# Minibinder recognition of phosphonates import ATP-binding protein PhnC 1

Target, PhnC 1: MSVHLTQLGHSYGEQRALSDISLDIQAGEQVALIGPSGCGKTTLLRLIGTQMIPTEGKVQVLEEDPSQLDTAALRDLRQRIATIPQHLGLVPNVRVIRNVLNGGLGKQGLISTLRQAIFPTRQERSRAYELLDRAGIGEKLYDRTDSLSGGQQQRVAVARALYQQPSIILADEPVSAVDPTRARDMIKLLIELSKQEELTLIVSIHNLELAREFFPRLIGLRAGELAFDSSVSELSDQQCKELYQLDDDA

Starting binder: MKELLDLLFKVMSEMLSPENQEKLKQIFEKHSEEKQMEFFLRAYENSDEYDDPDEFLEAMEEELNQ

Folding the sequences together gives this model.
Amino acid sequence: MSVHLTQLGHSYGEQRALSDISLDIQAGEQVALIGPSGCGKTTLLRLIGTQMIPTEGKVQVLEEDPSQLDTAALRDLRQRIATIPQHLGLVPNVRVIRNVLNGGLGKQGLISTLRQAIFPTRQERSRAYELLDRAGIGEKLYDRTDSLSGGQQQRVAVARALYQQPSIILADEPVSAVDPTRARDMIKLLIELSKQEELTLIVSIHNLELAREFFPRLIGLRAGELAFDSSVSELSDQQCKELYQLDDDA
Amino acid sequence: MKELLDLLFKVMSEMLSPENQEKLKQIFEKHSEEKQMEFFLRAYENSDEYDDPDEFLEAMEEELNQ
């Protein structure tokens, strides 16, 4: 069990972002989180990523309740959860290897971080190469990051996430600002690598057609509530239409 | 800055041969804190091109003397 939500709710002051969300995500699943803007997708991902404590209900991630953990244990849990941000967050004026190695910073103490900054070990360089090779750009290990195409930079961000050695990858609208071809390639890469590494993958996607094409399970949110949680084969066109509209019979 | 440079110096010295530990010390005694920081920034940018830290220091010593 990677994620277990029990009657989960969350409010920012008086504004309720999520209400009564109950669901389970098993280890190794690939799940798309869909719904209209402002429906609670980012808030849900932040709660699963342990970035905040819910105002109601319970969250369990990797069989741990983040609200019951001390600071050190919470840091250890977060290190098992990798996040791929929408803008990738790459450092443009360093070599690709440095961006990949940054995936390990959360697990390292100050001395190890400084040593790696001064001189990466052969093992570190070899692991970075291996992950980039799996992402299809191993030959770019020593290239400057700002010399890469947008699609190549996406692959670097994926390798950085894998370098962290996570059990869960969370991607919050990783393709919202890219052309359709690049969006398709990115989703395909995430699915393939998460299956190979037996990782749990949860991706917030605005594009319904990409979600239905690549993900075996779709979770729909509307107005902070769970609209459906369904396998892609059982999901009807009407359910998807209703997710983005209040009433289609007008 | 001085505290960070002292720590970086210590960390790098532990990777080096005794001969090159002394070279690093002499390089740092000859150069401003700004130049010392540039050395570590160059390591961050380029050290992955070398097989070991001693080779890297020797290459950087040549560059700093220019």

All structures and outcomes here are model predictions, so experiments might show different effects on binding.

## p.Leu4Lys + p.Met15Leu + p.Tyr44Trp

These replacements give a much worse predicted binder than the starting design, the first incumbent. In the incumbent, binder Leu4 has no lasting target contact, while Met15 lies against target Arg115, Ile118 and Phe119. Binder Tyr44 meets target Val94, Arg98 and Ala117, and its backbone hydrogen-bonds to Arg98. The variant cannot be placed reliably on the target, and the loss cannot be assigned to any one replacement.

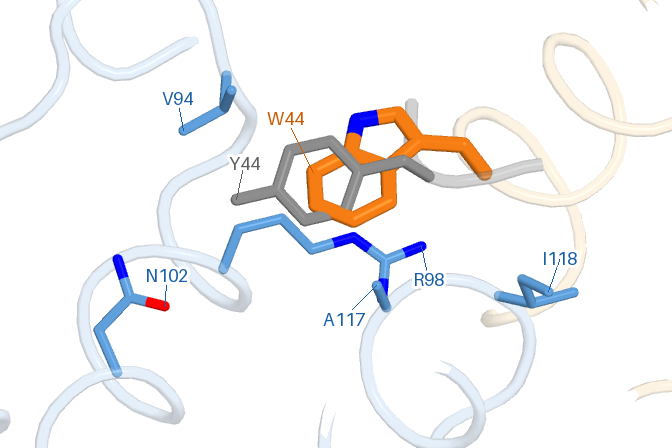
Binder p.Tyr44Trp near target Val94, Arg98 and Ala117, with the old side chain gray, the new one orange and target residues blue. Throughout, dashed lines are the polar contacts of just the one model drawn; a bond that most other predictions lack is treated as absent in the text.

## p.Asp48Ala

Once p.Asp48Ala is made, the binder is predicted to grip the target more tightly than the incumbent does. Asp48, in the binder's third helix, forms a salt bridge with target Arg95 and touches Ile97 and Tyr142. Alanine gives up the bridge, keeps the other contacts, and adds contact with target Pro120 and a backbone hydrogen bond to Tyr142. Binder Asn46 now hydrogen-bonds to target Arg95, and binder Glu49 reaches Tyr142.

A methyl group probably suits this largely nonpolar niche better than a carboxylate, which is costly to strip of water. This design becomes the incumbent.

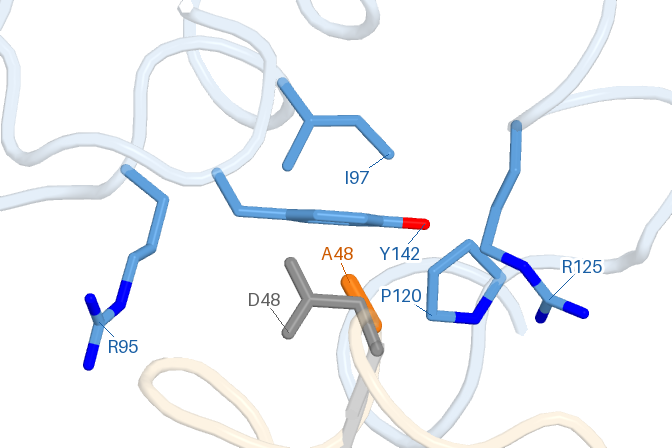
Binder p.Asp48Ala with target Arg95, Ile97, Pro120 and Tyr142.

## p.Glu45Ile + p.Ala48Asp + p.Pro53Ala

With these replacements, the binder ends up binding much worse in the prediction, and no dependable complex emerges. In the incumbent, the backbone of binder Glu45 hydrogen-bonds to target Arg95, and binder Pro53 rests against target Phe119. Restoring Asp48 undoes the earlier gain and plausibly contributes, but the other replacements may also matter.

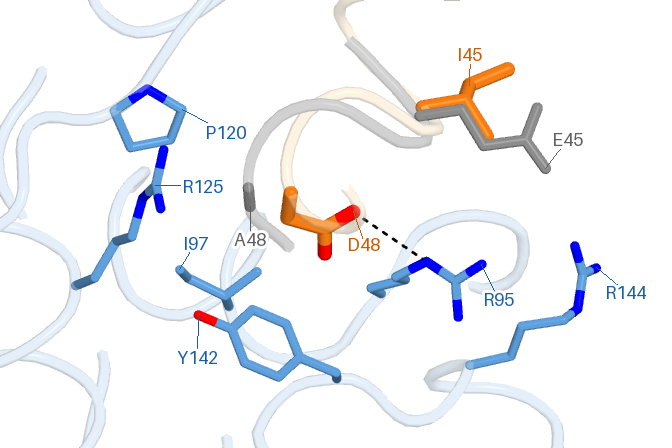
Binder p.Ala48Asp and p.Glu45Ile near target Arg95, Ile97, Pro120 and Tyr142.

## p.Ala48Asp + p.Glu49Asp + p.Tyr50Phe

This combination yields a worse predicted binder. Of the target residues around Ala48, Asp48 retains only Tyr142. Binder Asp49 trades contact with Tyr142 for a salt bridge to target Arg95, while binder Glu45 and Asn46 lose their hydrogen bonds to that arginine. Binder Phe50, like the tyrosine, touches target Phe119 and bonds through its backbone to Arg125. The new bridge apparently fails to repay the losses around it.

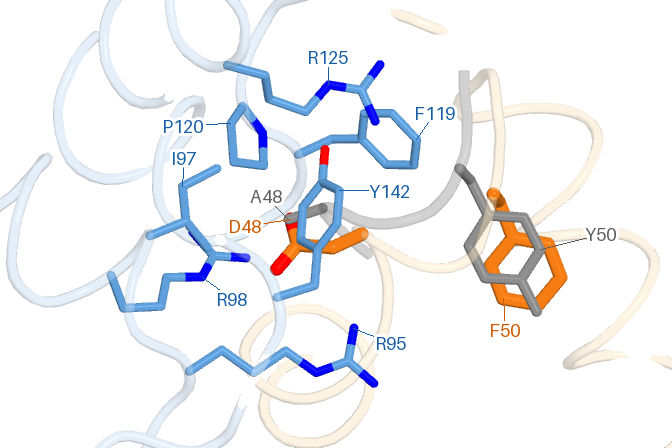
Binder p.Ala48Asp and p.Tyr50Phe with target Ile97, Phe119, Arg125 and Tyr142.

## p.Leu8Val + p.Val11Trp + p.Tyr44Trp

Once these replacements are made, the binder is expected to hold the target far more loosely than the incumbent does. In the binder's first helix, Leu8 covers target Leu114 and Ile118, and Val11 meets target Ile111, Arg115 and Ile118. Shortening one side chain and greatly enlarging the other could spoil this hydrophobic fit, although the variant's placement is too uncertain to tell. Trp44 again appears in a weaker design without being tested alone.

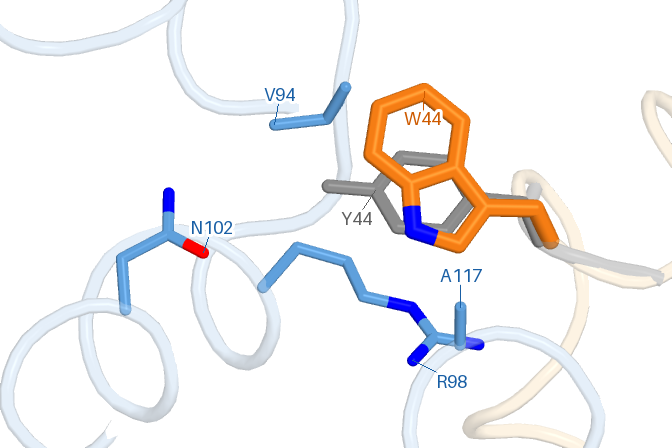
Binder p.Tyr44Trp, overlaid on the earlier design's pose, near target Val94, Arg98 and Ala117.

## p.Ala43Met

As for p.Ala43Met, predicted binding ends up much worse. Both residues touch target Ile118 from the binder's third helix, so the contacts do not explain the drop. Several other binder side chains converge on Ile118, and there may be too little room for methionine.

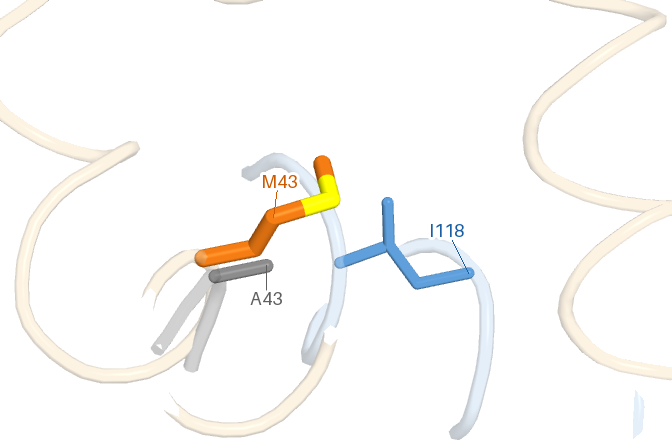
Binder p.Ala43Met beside target Ile118.

## p.Met12Phe + p.Ala48Asp + p.Pro53Ala

The result is a much worse predicted binder. Binder Phe12 keeps methionine's contact with target Ile118. Binder Asp48 regains the salt bridge to target Arg95 but leaves Ile97 and Pro120, and binder Ala53 only grazes target Phe119. Elsewhere, binder Leu7, Met15 and Asn46 lose their contacts with target Ile111, Ile118 and Arg95, respectively. The pattern suggests a general loosening that an ion pair does not offset.

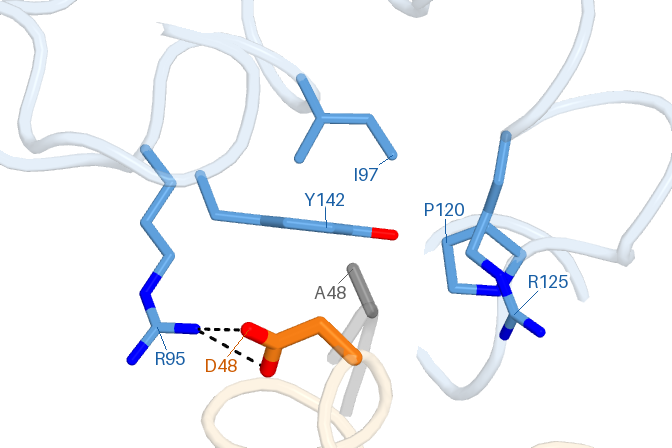
Binder p.Ala48Asp with target Arg95, Ile97, Pro120 and Tyr142.

## p.Glu45Leu + p.Ala48Asn

With this pair in place, the predicted grip is far looser than the incumbent's, and the binder finds no convincing position. Asparagine lacks aspartate's charge but still brings a larger, polar group to the niche between target Ile97, Pro120 and Tyr142. That may be unfavorable, though its effect cannot be separated from that of binder Leu45.

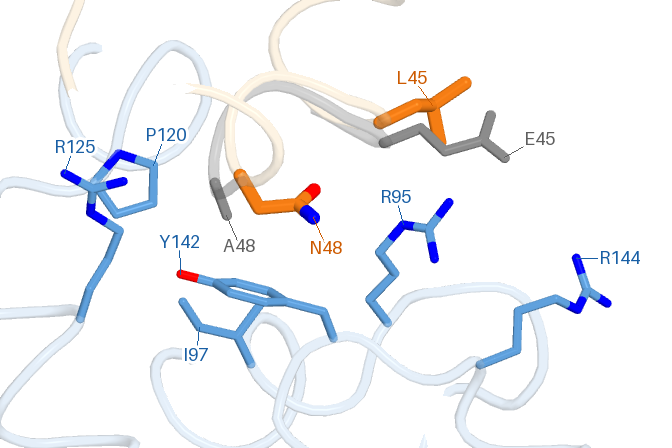
Binder p.Ala48Asn and p.Glu45Leu near target Arg95, Ile97, Pro120 and Tyr142.

## p.Met15Val + p.Ala48Tyr + p.Tyr50Ile

Here the binder ends up with much poorer computed binding. Binder Met15 and Tyr50 both touch target Phe119 in the incumbent, and both give way to shorter, branched side chains, while a bulky ring replaces Ala48. Lost reach and crowding are both plausible, but there is no trustworthy complex from which to judge.

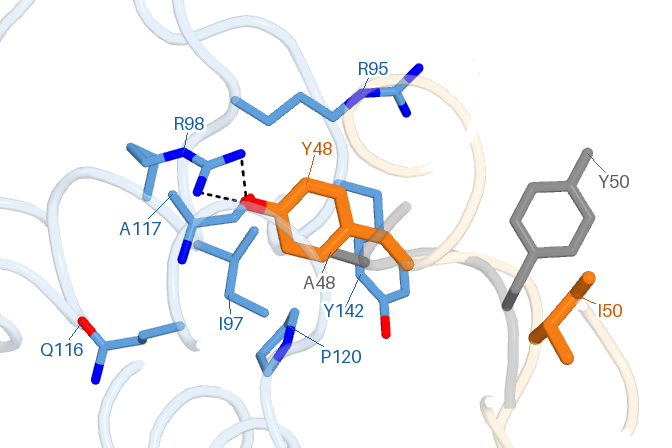
Binder p.Ala48Tyr and p.Tyr50Ile near target Ile97, Arg98, Pro120 and Tyr142.

## p.Leu8Tyr

This replacement alone makes a much worse predicted binder, with no well-defined placement. Binder Leu8 sits against the aliphatic side chains of target Leu114 and Ile118. Tyrosine's rigid ring and polar hydroxyl presumably fit them poorly. Together with the earlier design containing valine, this hints that leucine's particular size and shape matter.

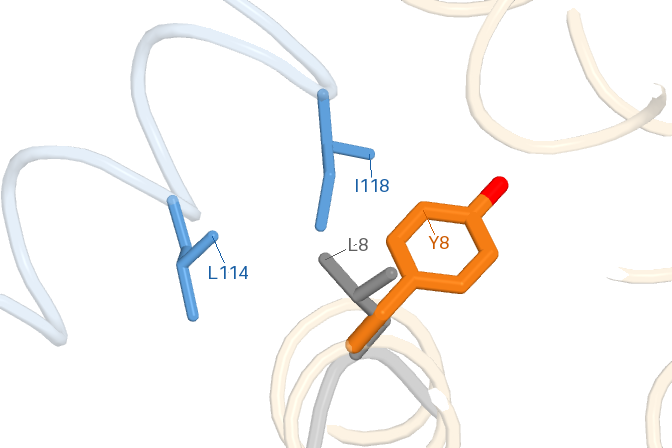
Binder p.Leu8Tyr near target Leu114 and Ile118.

## p.Met12Phe + p.Asp52Thr

After these replacements, the binder is predicted to hold the target more tightly than the incumbent does, and the pair is carried forward. Binder Phe12 still touches target Ile118. Thr52, in a binder loop, brushes target Phe119 as aspartate did and now also grazes Arg122, while binder Met15 loses Phe119.

These modest shifts do not account for the gain. Phenylalanine may cover Ile118 more fully, but it also appeared in a much weaker design, and neither replacement is tested alone.

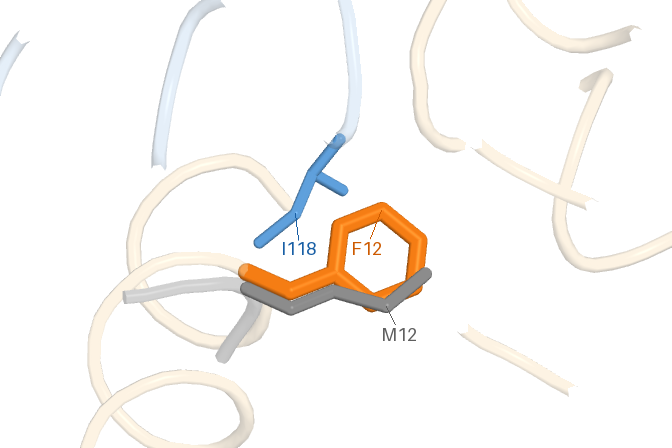
Binder p.Met12Phe beside target Ile118.

## p.Leu7Ile + p.Asp51Glu

As for this pair, the binder is expected to bind about as well as before, and the incumbent stays. Binder Ile7 has only slight contact with target Ile111 and Leu114, where leucine sat firmly. Binder Glu51 preserves the backbone hydrogen bond to target Arg125, although binder Tyr50 loses its own. These peripheral contacts seem to tolerate some loosening.

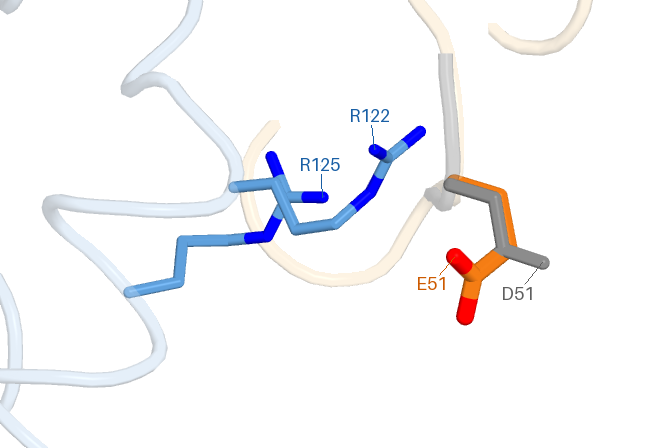
Binder p.Asp51Glu with target Arg122 and Arg125.

## p.Met15Gln + p.Glu45Phe + p.Ala48Pro

These replacements produce a much worse predicted binder. Binder Gln15 keeps target Arg115 but loses Ile118. Binder Phe45 gains contact with target Val94 and a backbone bond to Arg95, while binder Glu49 leaves Tyr142 for a salt bridge with Arg95. Binder Pro48 occupies alanine's niche but lacks the backbone bond to target Arg125 that Ala48 makes in the incumbent. Reduced cover of Ile118, or proline straining the helix, could outweigh the added contacts.

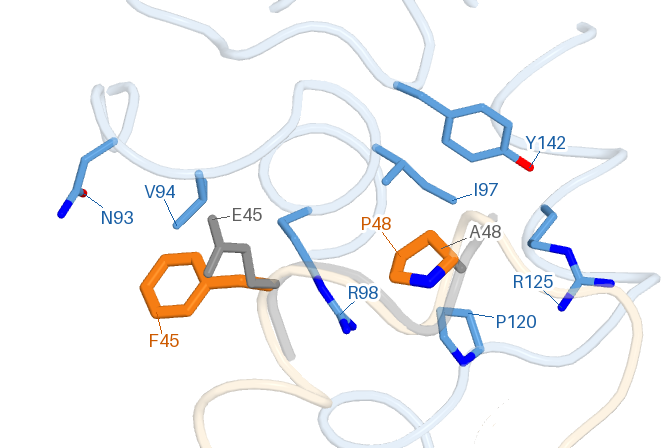
Binder p.Ala48Pro and p.Glu45Phe with target Val94, Ile97, Pro120, Arg125 and Tyr142.

## p.Glu45Gln + p.Asn46Asp + p.Glu49Met

Once these replacements are made, the modelled grip is tighter than the incumbent's, and this design takes its place. Binder Glu45 only skims target Arg95, whereas Gln45 bonds to it through the backbone and also hydrogen-bonds to the backbone of target Asn93. Binder Asp46 turns asparagine's hydrogen bond with Arg95 into a salt bridge. Binder Met49 lies against both Arg95 and Tyr142.

An amide can donate a hydrogen bond where a carboxylate cannot, and methionine can cover the nonpolar stem of an arginine. The gain probably reflects this better match around Arg95, but the credit belongs to the group.

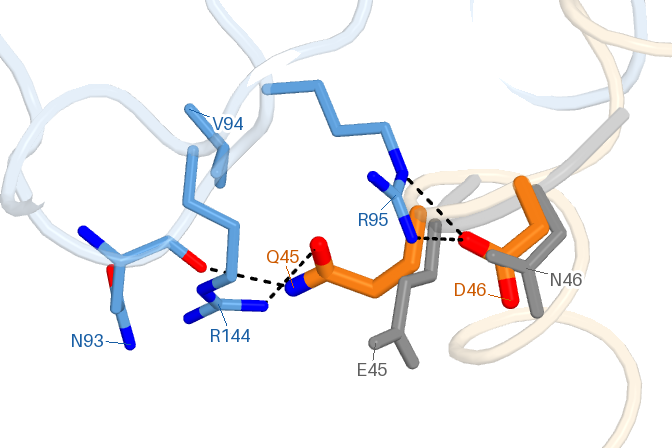
Binder p.Glu45Gln and p.Asn46Asp with target Asn93, Val94 and Arg95.

## p.Val11Ile + p.Glu14Lys + p.Ile27Leu

This set leaves predicted binding essentially unchanged, and the incumbent is kept. Binder Ile11 retains target Ile111, Arg115 and Ile118 and adds Leu114, without evident benefit. Binder positions 14 and 27 make no persistent target contact before or after replacement.

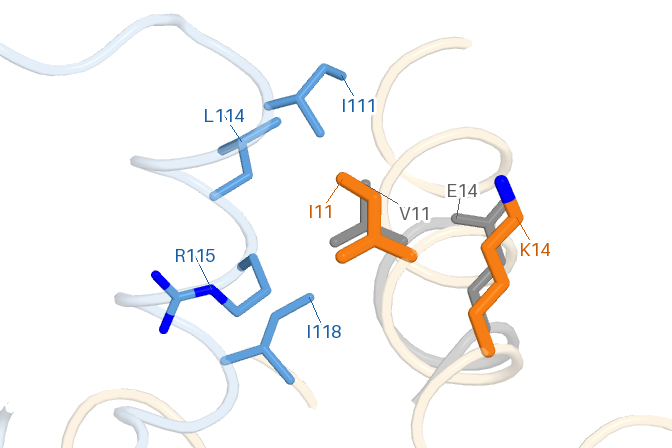
Binder p.Val11Ile and p.Glu14Lys near target Ile111, Leu114, Arg115 and Ile118.

## The resulting binder

The best design carries p.Met12Phe + p.Glu45Gln + p.Asn46Asp + p.Asp48Ala + p.Glu49Met + p.Asp52Thr. It is predicted to bind far better than the starting design, with a confidently modelled interface.

Final binder: MKELLDLLFKVFSEMLSPENQEKLKQIFEKHSEEKQMEFFLRAYQDSAMYDTPDEFLEAMEEELNQ

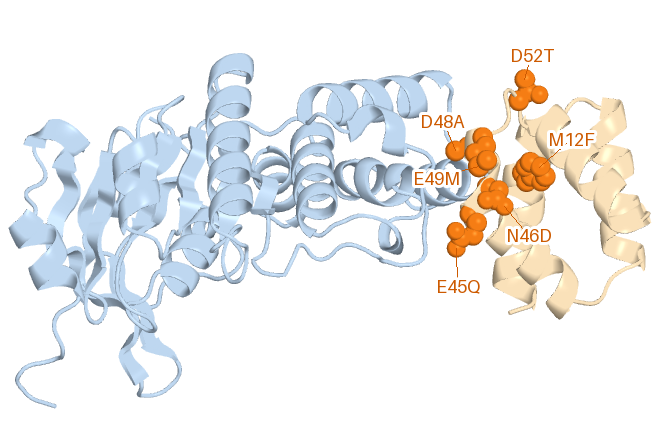
The final complex, with the target pale blue, the binder pale orange and side chains that differ from the start as orange spheres.

## What the target asks of a binder

The predictions favor close-fitting nonpolar side chains around target Leu114, Ile118 and Phe119. Binder Leu8, Val11, Phe12, Met15, Phe40 and Ala43 gather on Ile118, while Pro53 and Phe56 rest against Phe119. Leucine is preferred to tyrosine at position 8, and alanine to methionine at 43. Isoleucine appears tolerable at 7 and 11.

Along the binder's third helix, the predictions favor a small nonpolar residue at 48, facing target Ile97 and Pro120. Around target Arg95, they favor the combination of an amide at 45, an acid at 46 and methionine at 49. Binder Tyr44 and Ser47 hold target Arg98 in both the starting and final designs, and the backbone at 48, 50 and 51 engages target Arg125.

The main things to avoid are aspartate at 48 and added bulk at 8 or 43. Other substitutes for Ala48, replacements of Met15 or Pro53, tryptophan at 11 or 44, and hydrophobic residues at 45 also warrant caution, though they appear only in combinations. A salt bridge to target Arg95 accompanies stronger predicted binding when the surrounding fit is preserved, and does not appear to make up for a poor one.